Biochemist: The target is a SAP domain-containing protein from Bacillus, possibly just one domain of it.

Target sequence: MAENNQSLQTIEQKALRIFEINRQQAAAEEEKALLKNSIKSAMKENKITEHLLPLDGNSDLKISLNERKTKKVDKEELATDLGISTEAAGKKDVLIKKVEEGRLTHDQFLGYLYEETSEQVQVRKVNA

Starting nanobody: EVQLVESGGGLVQAGGSLRLSCVASGIGLGLFEMAWYRQPPGNERDWVATISGGDTDYADSVKGRFTVSRDNAKNTLYLQMNSLEPEDTATYYCWDGFEDIWGQGTLVTVSS

Predicted starting complex, target first:
């Protein structure tokens, strides 16, 4: 009884610590995202796409702003037109089956593509 | 079930070339977003190149040196890497942008 109770307390203590670690990781990711957004705004305002910050005699911190253009699928409109859920319209095997069935042509699929432009800040340690 | 398997990584001298391959299921529509990312040692994963809707785009650091392409008949995504530099040393990952699925990665080491 007492030995089993101490073992459960040890399990519970470790589980609580894992839970707290997960909370700390989520908070750190949120702070990093906010910092990257702030850096992005400053770099755009000053028309800077790259900056090197010396860390020590052997390395720099490279701060980069990358522009990325990609074609995305309008899954909601595609789902509506096919009469399926948006979740199903996000699955390649579902869409390929619709093409095989003659319910979606290659040209029709092209009509659901739209261009998305995104900008991503990268912070990378590089050798000097 | 979609799976991505990269290959072609290895050790290469600066100025050399490598071609990475990623075999992917479900590329039959040939227009889905696919990308290459890389993770240099001790750093976050960086975007390298994207192919979507027949168009390509590249990170500034690789423009003119790297080419992304795909062969829909072979369900294979390629990354041709020329004029390699030590800063290109990383684990390279194939990414399916439509289903948000990652490959296991292939290591590229560029020696000076």
């Amino acid at each position: 009884m007492a030995e089993n109770n101490q073992s459960l307390q040890t399990i519970e203590q470790k589980a609580l610590r894992i839970f707290e670690i997960n909370r700390q990781q989520a908070a750190a990711e949120e702070e990093k995202a906010l910092l990257k957004n702030s850096i992005k705004s400053a770099m755009k305002e000053n028309k800077i796409t790259e900056h090197l910050l010396p860390l020590d005699g052997n390395s720099d911190l490279k701060i980069s702003l990358n522009e990325r253009k990609t074609k995305k699928v309008d899954k909601e409109e595609l789902a509506t037109d096919l009469g399926i859920s948006t979740e199903a319209a996000g699955k390649k095997d579902v869409l390929i089956k619709k093409v095989e069935e003659g319910r979606l042509t290659h040209d029709q699929f092209l009509g659901y593509l739209y261009e998305e432009t995104s900008e991503q800040v990268q912070v990378r340690k590089v050798n000097a | 079930e979609v799976q991505l398997v990269e290959s072609g990584g290895g050790l290469v001298q600066a100025g050399g070339s490598l071609r990475l391959s990623c075999v992917a299921s479900g590329i039959g529509l040939g227009l889905f977003e696919m990308a290459w990312y890389r993770q240099p040692p001790g750093n976050e994963r960086d975007w390298v190149a994207t192919i979507s809707g027949g168009d390509t785009d590249y990170a500034d650091s690789v423009k003119g040196r790297f080419t992304v392409s795909r062969d829909n008949a072979k369900n294979t995504l390629y990354l041709q890497m020329n004029s390699l530099e030590p800063e290109d040393t990383a684990t390279y990952y194939c990414w399916d942008g439509f289903e948000d699925i990652w490959g296991q990665g292939t290591l590229v080491t560029v020696s000076s």

Where is the site?

Structural biologist: On a lysine-rich surface of helices and strands. Numbering runs sequentially along each chain, without an antibody scheme. All structures and effects here are computed predictions, not measurements.

Biochemist: Before I order G53F/W95Y, does it hurt predicted binding?

Structural biologist: No, it helps. In CDR2, Gly53 only grazes the target, whereas Phe53 packs against its Lys71, Val73, Phe109 and Leu113, plausibly covering a hydrophobic patch. Neither residue at binder position 95 makes steady contact, though its swap may contribute. Both swaps carry forward.

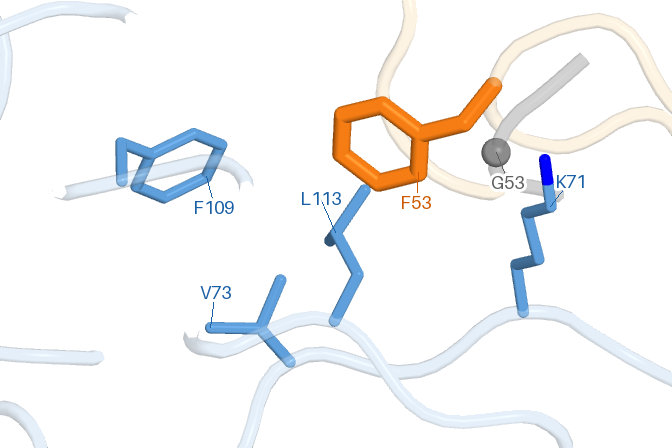
G53F beside target Lys71, Val73, Phe109 and Leu113, with the old side chain gray, the new orange and target residues blue. In every panel, a dashed line is a polar contact in that particular model; the text goes by what most predictions agree on, which may be fewer bonds.

Biochemist: Does F53L/F98L leave predicted binding unchanged?

Structural biologist: No, it falls sharply. Leu53 trades that patch for target Leu110, and CDR3's Leu98 loses target Lys75, Lys91 and Leu95 packing. The rings probably fill these surfaces better.

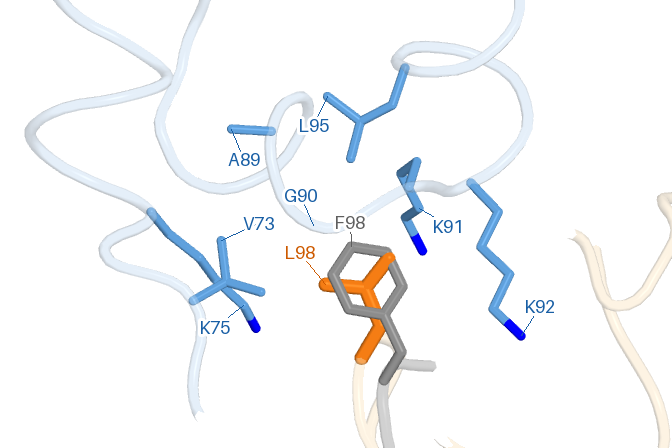
F98L near target Val73, Lys75, Lys91 and Leu95.

Biochemist: Does I27F/L29G improve predicted binding?

Structural biologist: No, it is far worse. In CDR1, Ile27 rests against target Lys92 and Asp93, while Phe27 only brushes Lys92 and Ile96. Gly29 loses a faint contact and may loosen the loop.

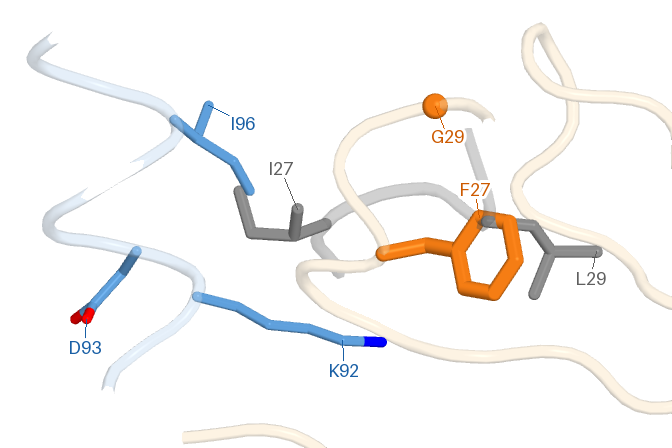
I27F/L29G near target Lys92, Asp93 and Ile96.

Biochemist: Which way does F53I/D96E move predicted binding?

Structural biologist: Steeply downward. Glu96 keeps Asp96's salt bridge to target Lys92, but Ile53 hardly reaches the target, and binder Glu33 loses its bridges to target Arg68 and Lys72.

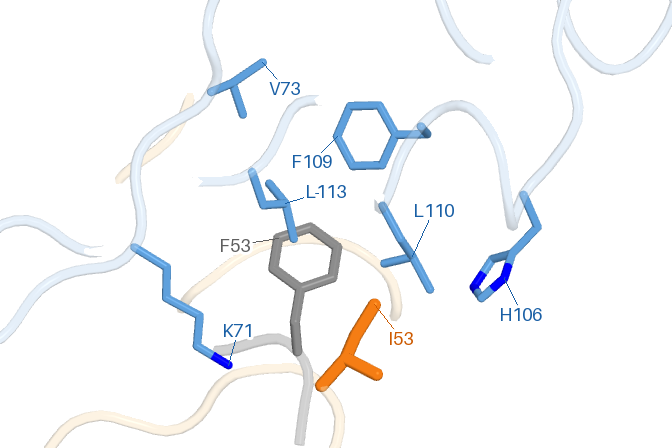
F53I near target Lys71, Val73, Phe109 and Leu110.

Biochemist: Would L29F/S52D hurt predicted binding?

Structural biologist: Yes, badly. Phe29 finds no steady contact, and Asp52 retains Ser52's hydrogen bond to the target's Lys71 backbone. Binder Phe53 slips off target Val73, but the contacts hardly explain so large a drop.

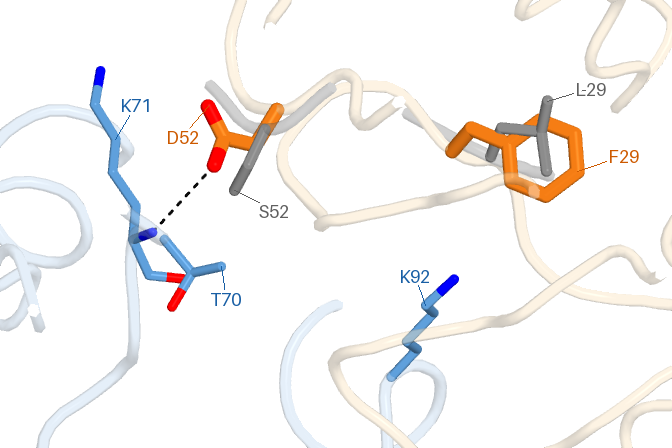
L29F/S52D near target Thr70, Lys71 and Lys92.

Biochemist: Is predicted binding unchanged with A35L/F53I?

Structural biologist: No, it drops greatly. Leu35, like Ala35, just skims target Arg68. Ile53 exchanges the ring's contacts for target Leu110, and binder Glu33's bridges vanish again, suggesting a disturbed fit.

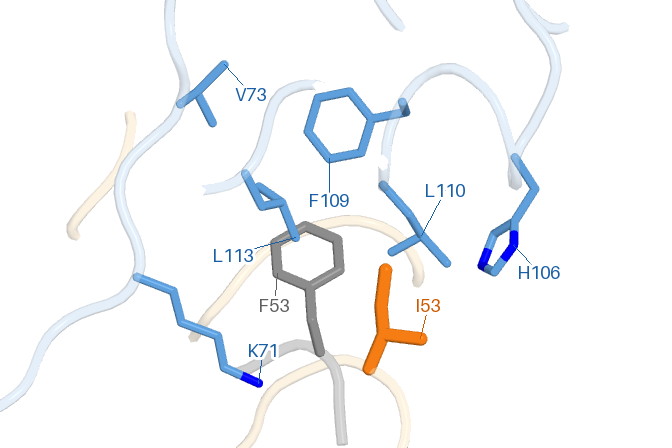
F53I near target Val73, Phe109, Leu110 and Leu113.

Biochemist: Does G28F/L31D make the modelled binding better?

Structural biologist: Yes, it goes up. Phe28 preserves Gly28's backbone hydrogen bond to target Lys92 and adds hydrophobic packing on target Ile96. Neither Leu31 nor Asp31 touches the target steadily. The ring is the likelier cause, though not isolated. Both swaps join the best design so far.

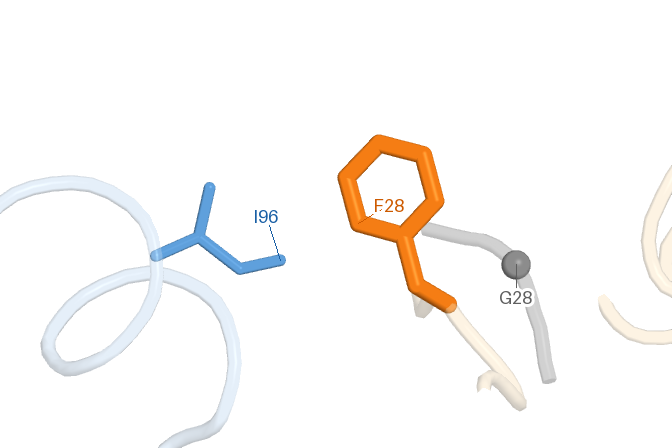
G28F beside target Ile96.

Biochemist: What direction does predicted binding take with E33Y/T50S?

Structural biologist: Far downward. Binder Glu33 bridges target Arg68 and Lys72, and binder Thr50 hydrogen-bonds to that arginine. The variant has no reliable pose, so blaming the lost charge is only an inference.

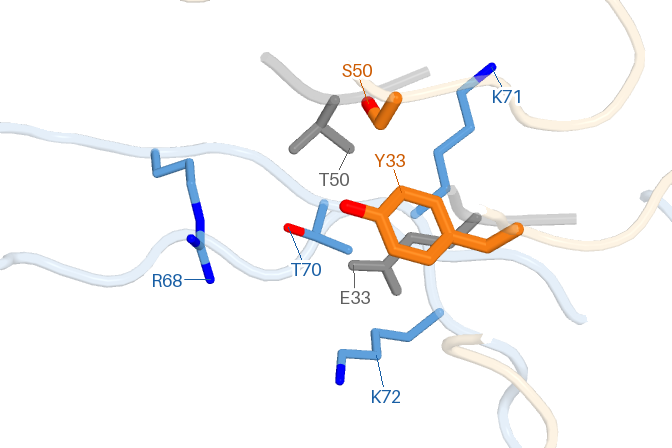
E33Y/T50S near target Arg68, Thr70, Lys71 and Lys72.

Biochemist: Before I order F28S/F53G, does predicted binding suffer?

Structural biologist: Yes, it does. Ser28 loses the backbone bond and barely reaches target Ile96, while Gly53 vacates the hydrophobic patch. Both remove packing surface.

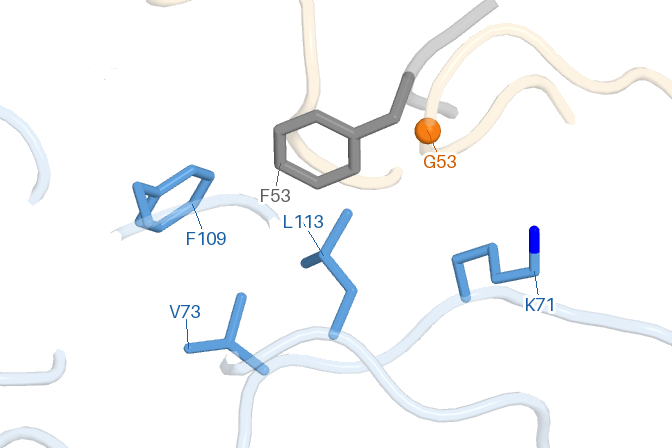
F53G near target Lys71, Val73, Phe109 and Leu113.

Biochemist: Does F32D/E99L leave predicted binding alone?

Structural biologist: No, it plunges. Binder Phe32 lies against target Lys92, Leu95 and Phe109, a largely greasy surface ill suited to Asp32, which only grazes the lysine. Leu99 loses Glu99's packing on target Lys91 and hydrogen bond to the Lys92 backbone.

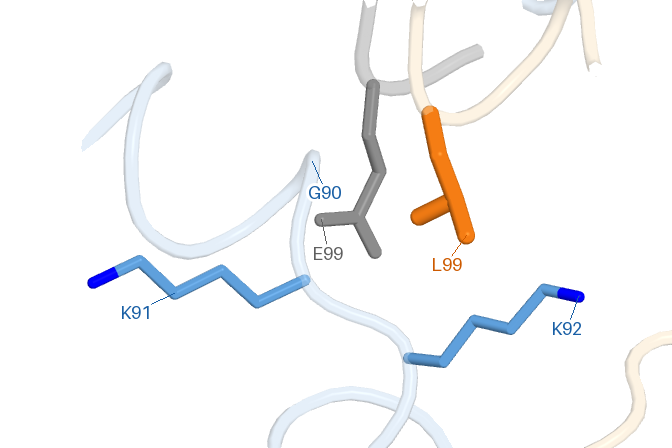
E99L near target Gly90, Lys91 and Lys92.

Biochemist: Does L29F/D96T strengthen predicted binding?

Structural biologist: No, it is much weaker. Unlike the glancing Leu29, Phe29 packs into target Lys92, Leu95, Ile96, Val99 and Phe109. But Thr96 forfeits the Lys92 salt bridge, and binder Phe28 and Glu99 lose their hydrogen bonds there. Extra packing apparently cannot compensate.

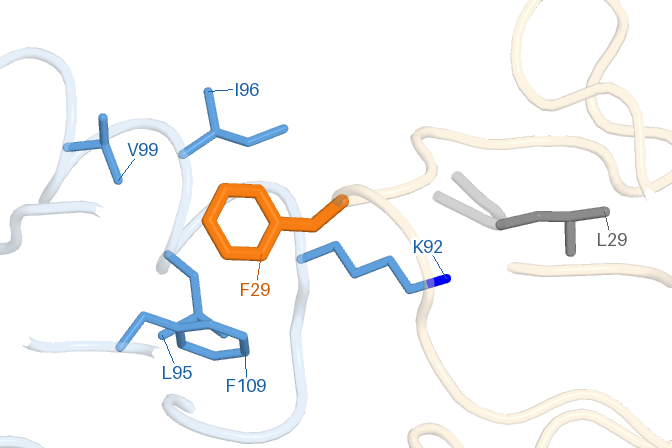
L29F near target Leu95, Ile96, Val99 and Phe109, with the old binder laid onto the new pose.

Biochemist: And the direction of predicted binding for F28I/F53G?

Structural biologist: Downward. Ile28, though hydrophobic, loses the target Ile96 packing and backbone bond, and Gly53 again uncovers the patch. Both Gly53 variants suffer less than those with Leu53 or Ile53, so partner swaps or poor shape probably matter too.

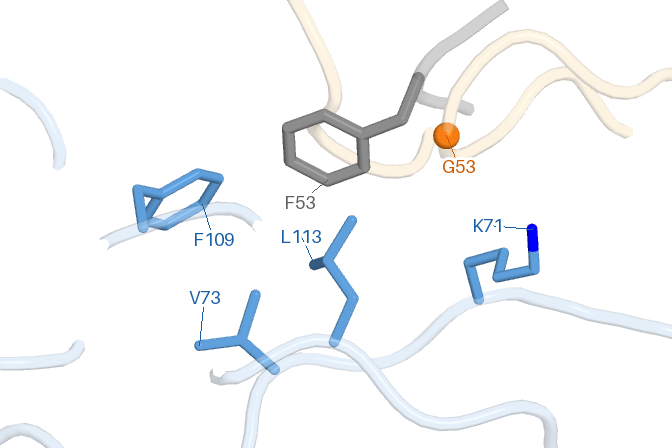
F53G beside target Lys71, Val73, Phe109 and Leu113.

Biochemist: Would ordering F98L/E99Q cost me predicted binding?

Structural biologist: Yes, a great deal. Leu98 loses target Lys91 and Leu95. Gln99 keeps Glu99's contacts but lacks its charge beside two target lysines. Either could matter.

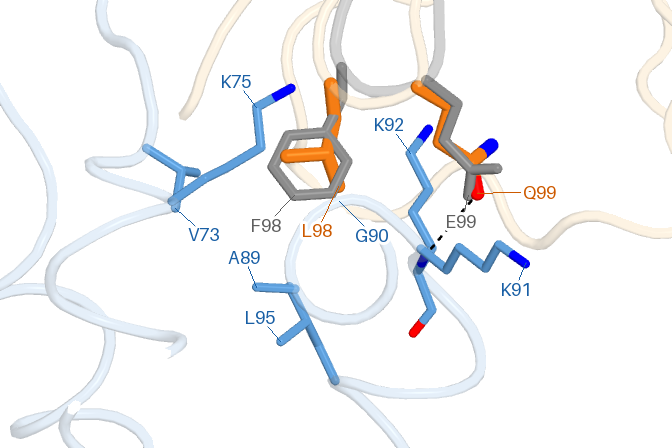
F98L/E99Q near target Lys75, Lys91, Lys92 and Leu95.

Biochemist: Does predicted binding hold steady with T50Y/E99Y?

Structural biologist: No, it falls heavily, and the pose is uncertain. Bulky tyrosines may not fit where binder Thr50 and Glu99 hydrogen-bond to target Arg68 and Lys92.

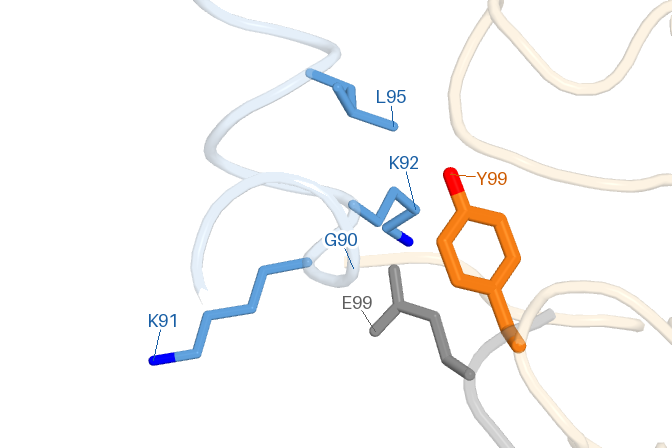
E99Y near target Gly90, Lys91, Lys92 and Leu95.

Biochemist: Is E33Q/D55Y predicted to bind better?

Structural biologist: No, far worse. Gln33 replaces two salt bridges with a hydrogen bond to target Thr70. Tyr55 lies along target Lys69, Thr70 and Lys71 but loses Asp55's bridge to Lys71. This basic strand seems to prefer acids.

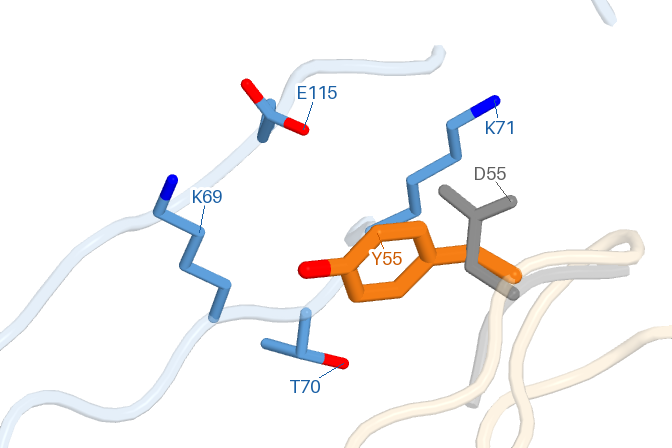
D55Y near target Lys69, Thr70, Lys71 and Glu115.

Biochemist: Which way does predicted binding go with L29I/S52R?

Structural biologist: Sharply down. Ile29 stays as marginal as Leu29. Arg52 packs on target Lys71 but loses serine's backbone bond, and binder Glu33's bridges break. Bulk and positive charge may both be unwelcome.

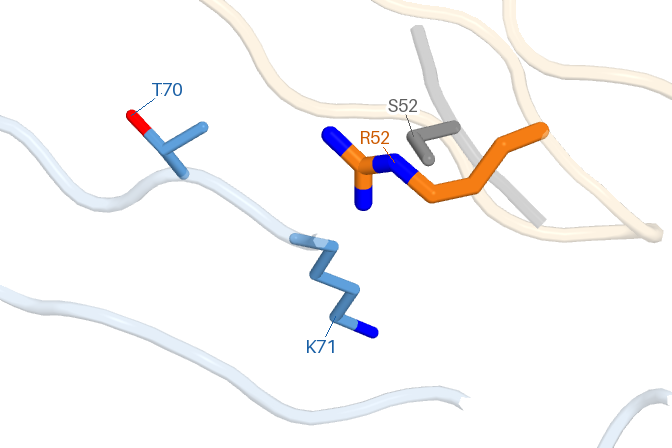
S52R near target Thr70 and Lys71.

Biochemist: Before I order D55T/E99L, is it predicted to harm binding?

Structural biologist: Yes, severely. Thr55 still touches target Lys71 but cannot form a salt bridge, and Leu99 again loses the hydrogen bond to target Lys92. Touching these lysines seems insufficient.

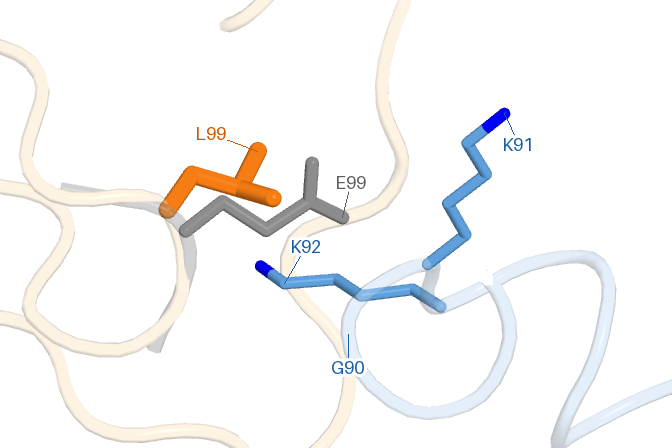
E99L beside target Gly90, Lys91 and Lys92.

Biochemist: Does F32L/F98Y leave modelled binding where it is?

Structural biologist: No, it declines. Leu32 loses target Leu95. Tyr98 keeps most of the ring's contacts and adds a hydrogen bond to the target's Ala89 backbone, but leaves Lys91. The new bond apparently doesn't offset the lost packing.

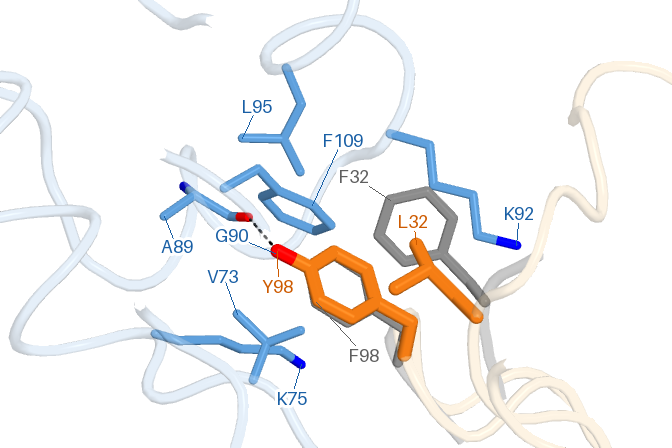
F32L/F98Y near target Ala89, Lys92, Leu95 and Phe109.

Biochemist: Does D96P/F98Y raise predicted binding?

Structural biologist: No, it is far lower, with no trustworthy pose. Proline cannot supply Asp96's bridge to target Lys92 and may distort CDR3, though Tyr98 could share the blame.

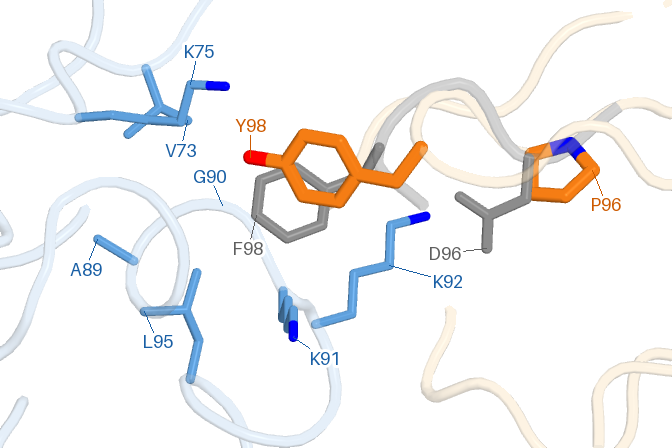
D96P/F98Y near target Val73, Lys75, Lys92 and Leu95.

Biochemist: Which design is best overall, and what does this target want?

Structural biologist: G28F/L31D/G53F/W95Y, predicted to bind far better than the start, with a confident interface.

Final sequence: EVQLVESGGGLVQAGGSLRLSCVASGIFLGDFEMAWYRQPPGNERDWVATISFGDTDYADSVKGRFTVSRDNAKNTLYLQMNSLEPEDTATYYCYDGFEDIWGQGTLVTVSS

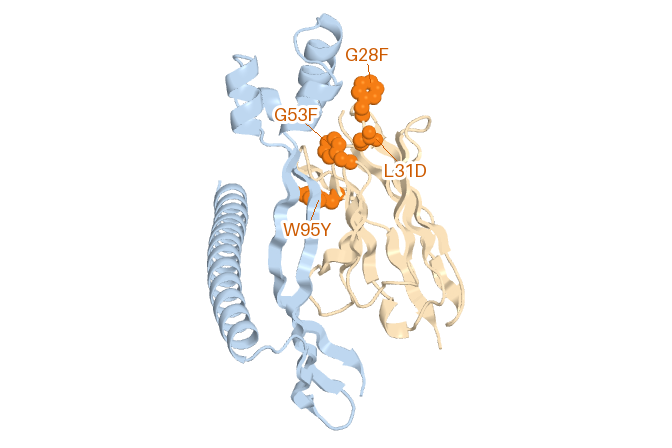
The final complex, with the target pale blue, the binder pale orange and side chains differing from the start as orange spheres.

Structural biologist: Swaps come in pairs, so individual roles are inferred. The predictions favor phenylalanines at binder positions 28, 32, 53 and 98, covering target Val73, Leu95, Ile96, Phe109 and Leu113. Around them, they favor acids: binder Glu33 for target Arg68 and Lys72, Asp55 for Lys71, and Asp96 and Glu99 near Lys92. Small polar residues suit binder positions 50 and 52, where they hydrogen-bond to target Arg68 and Lys71. The binder's framework also contacts the target, including Glu44 bridging target Lys32 and Lys36, but those contacts go untested. The predictions argue against shrinking the rings, neutralizing the acids, crowding positions 50 and 52, or gaining packing at the expense of salt bridges and hydrogen bonds.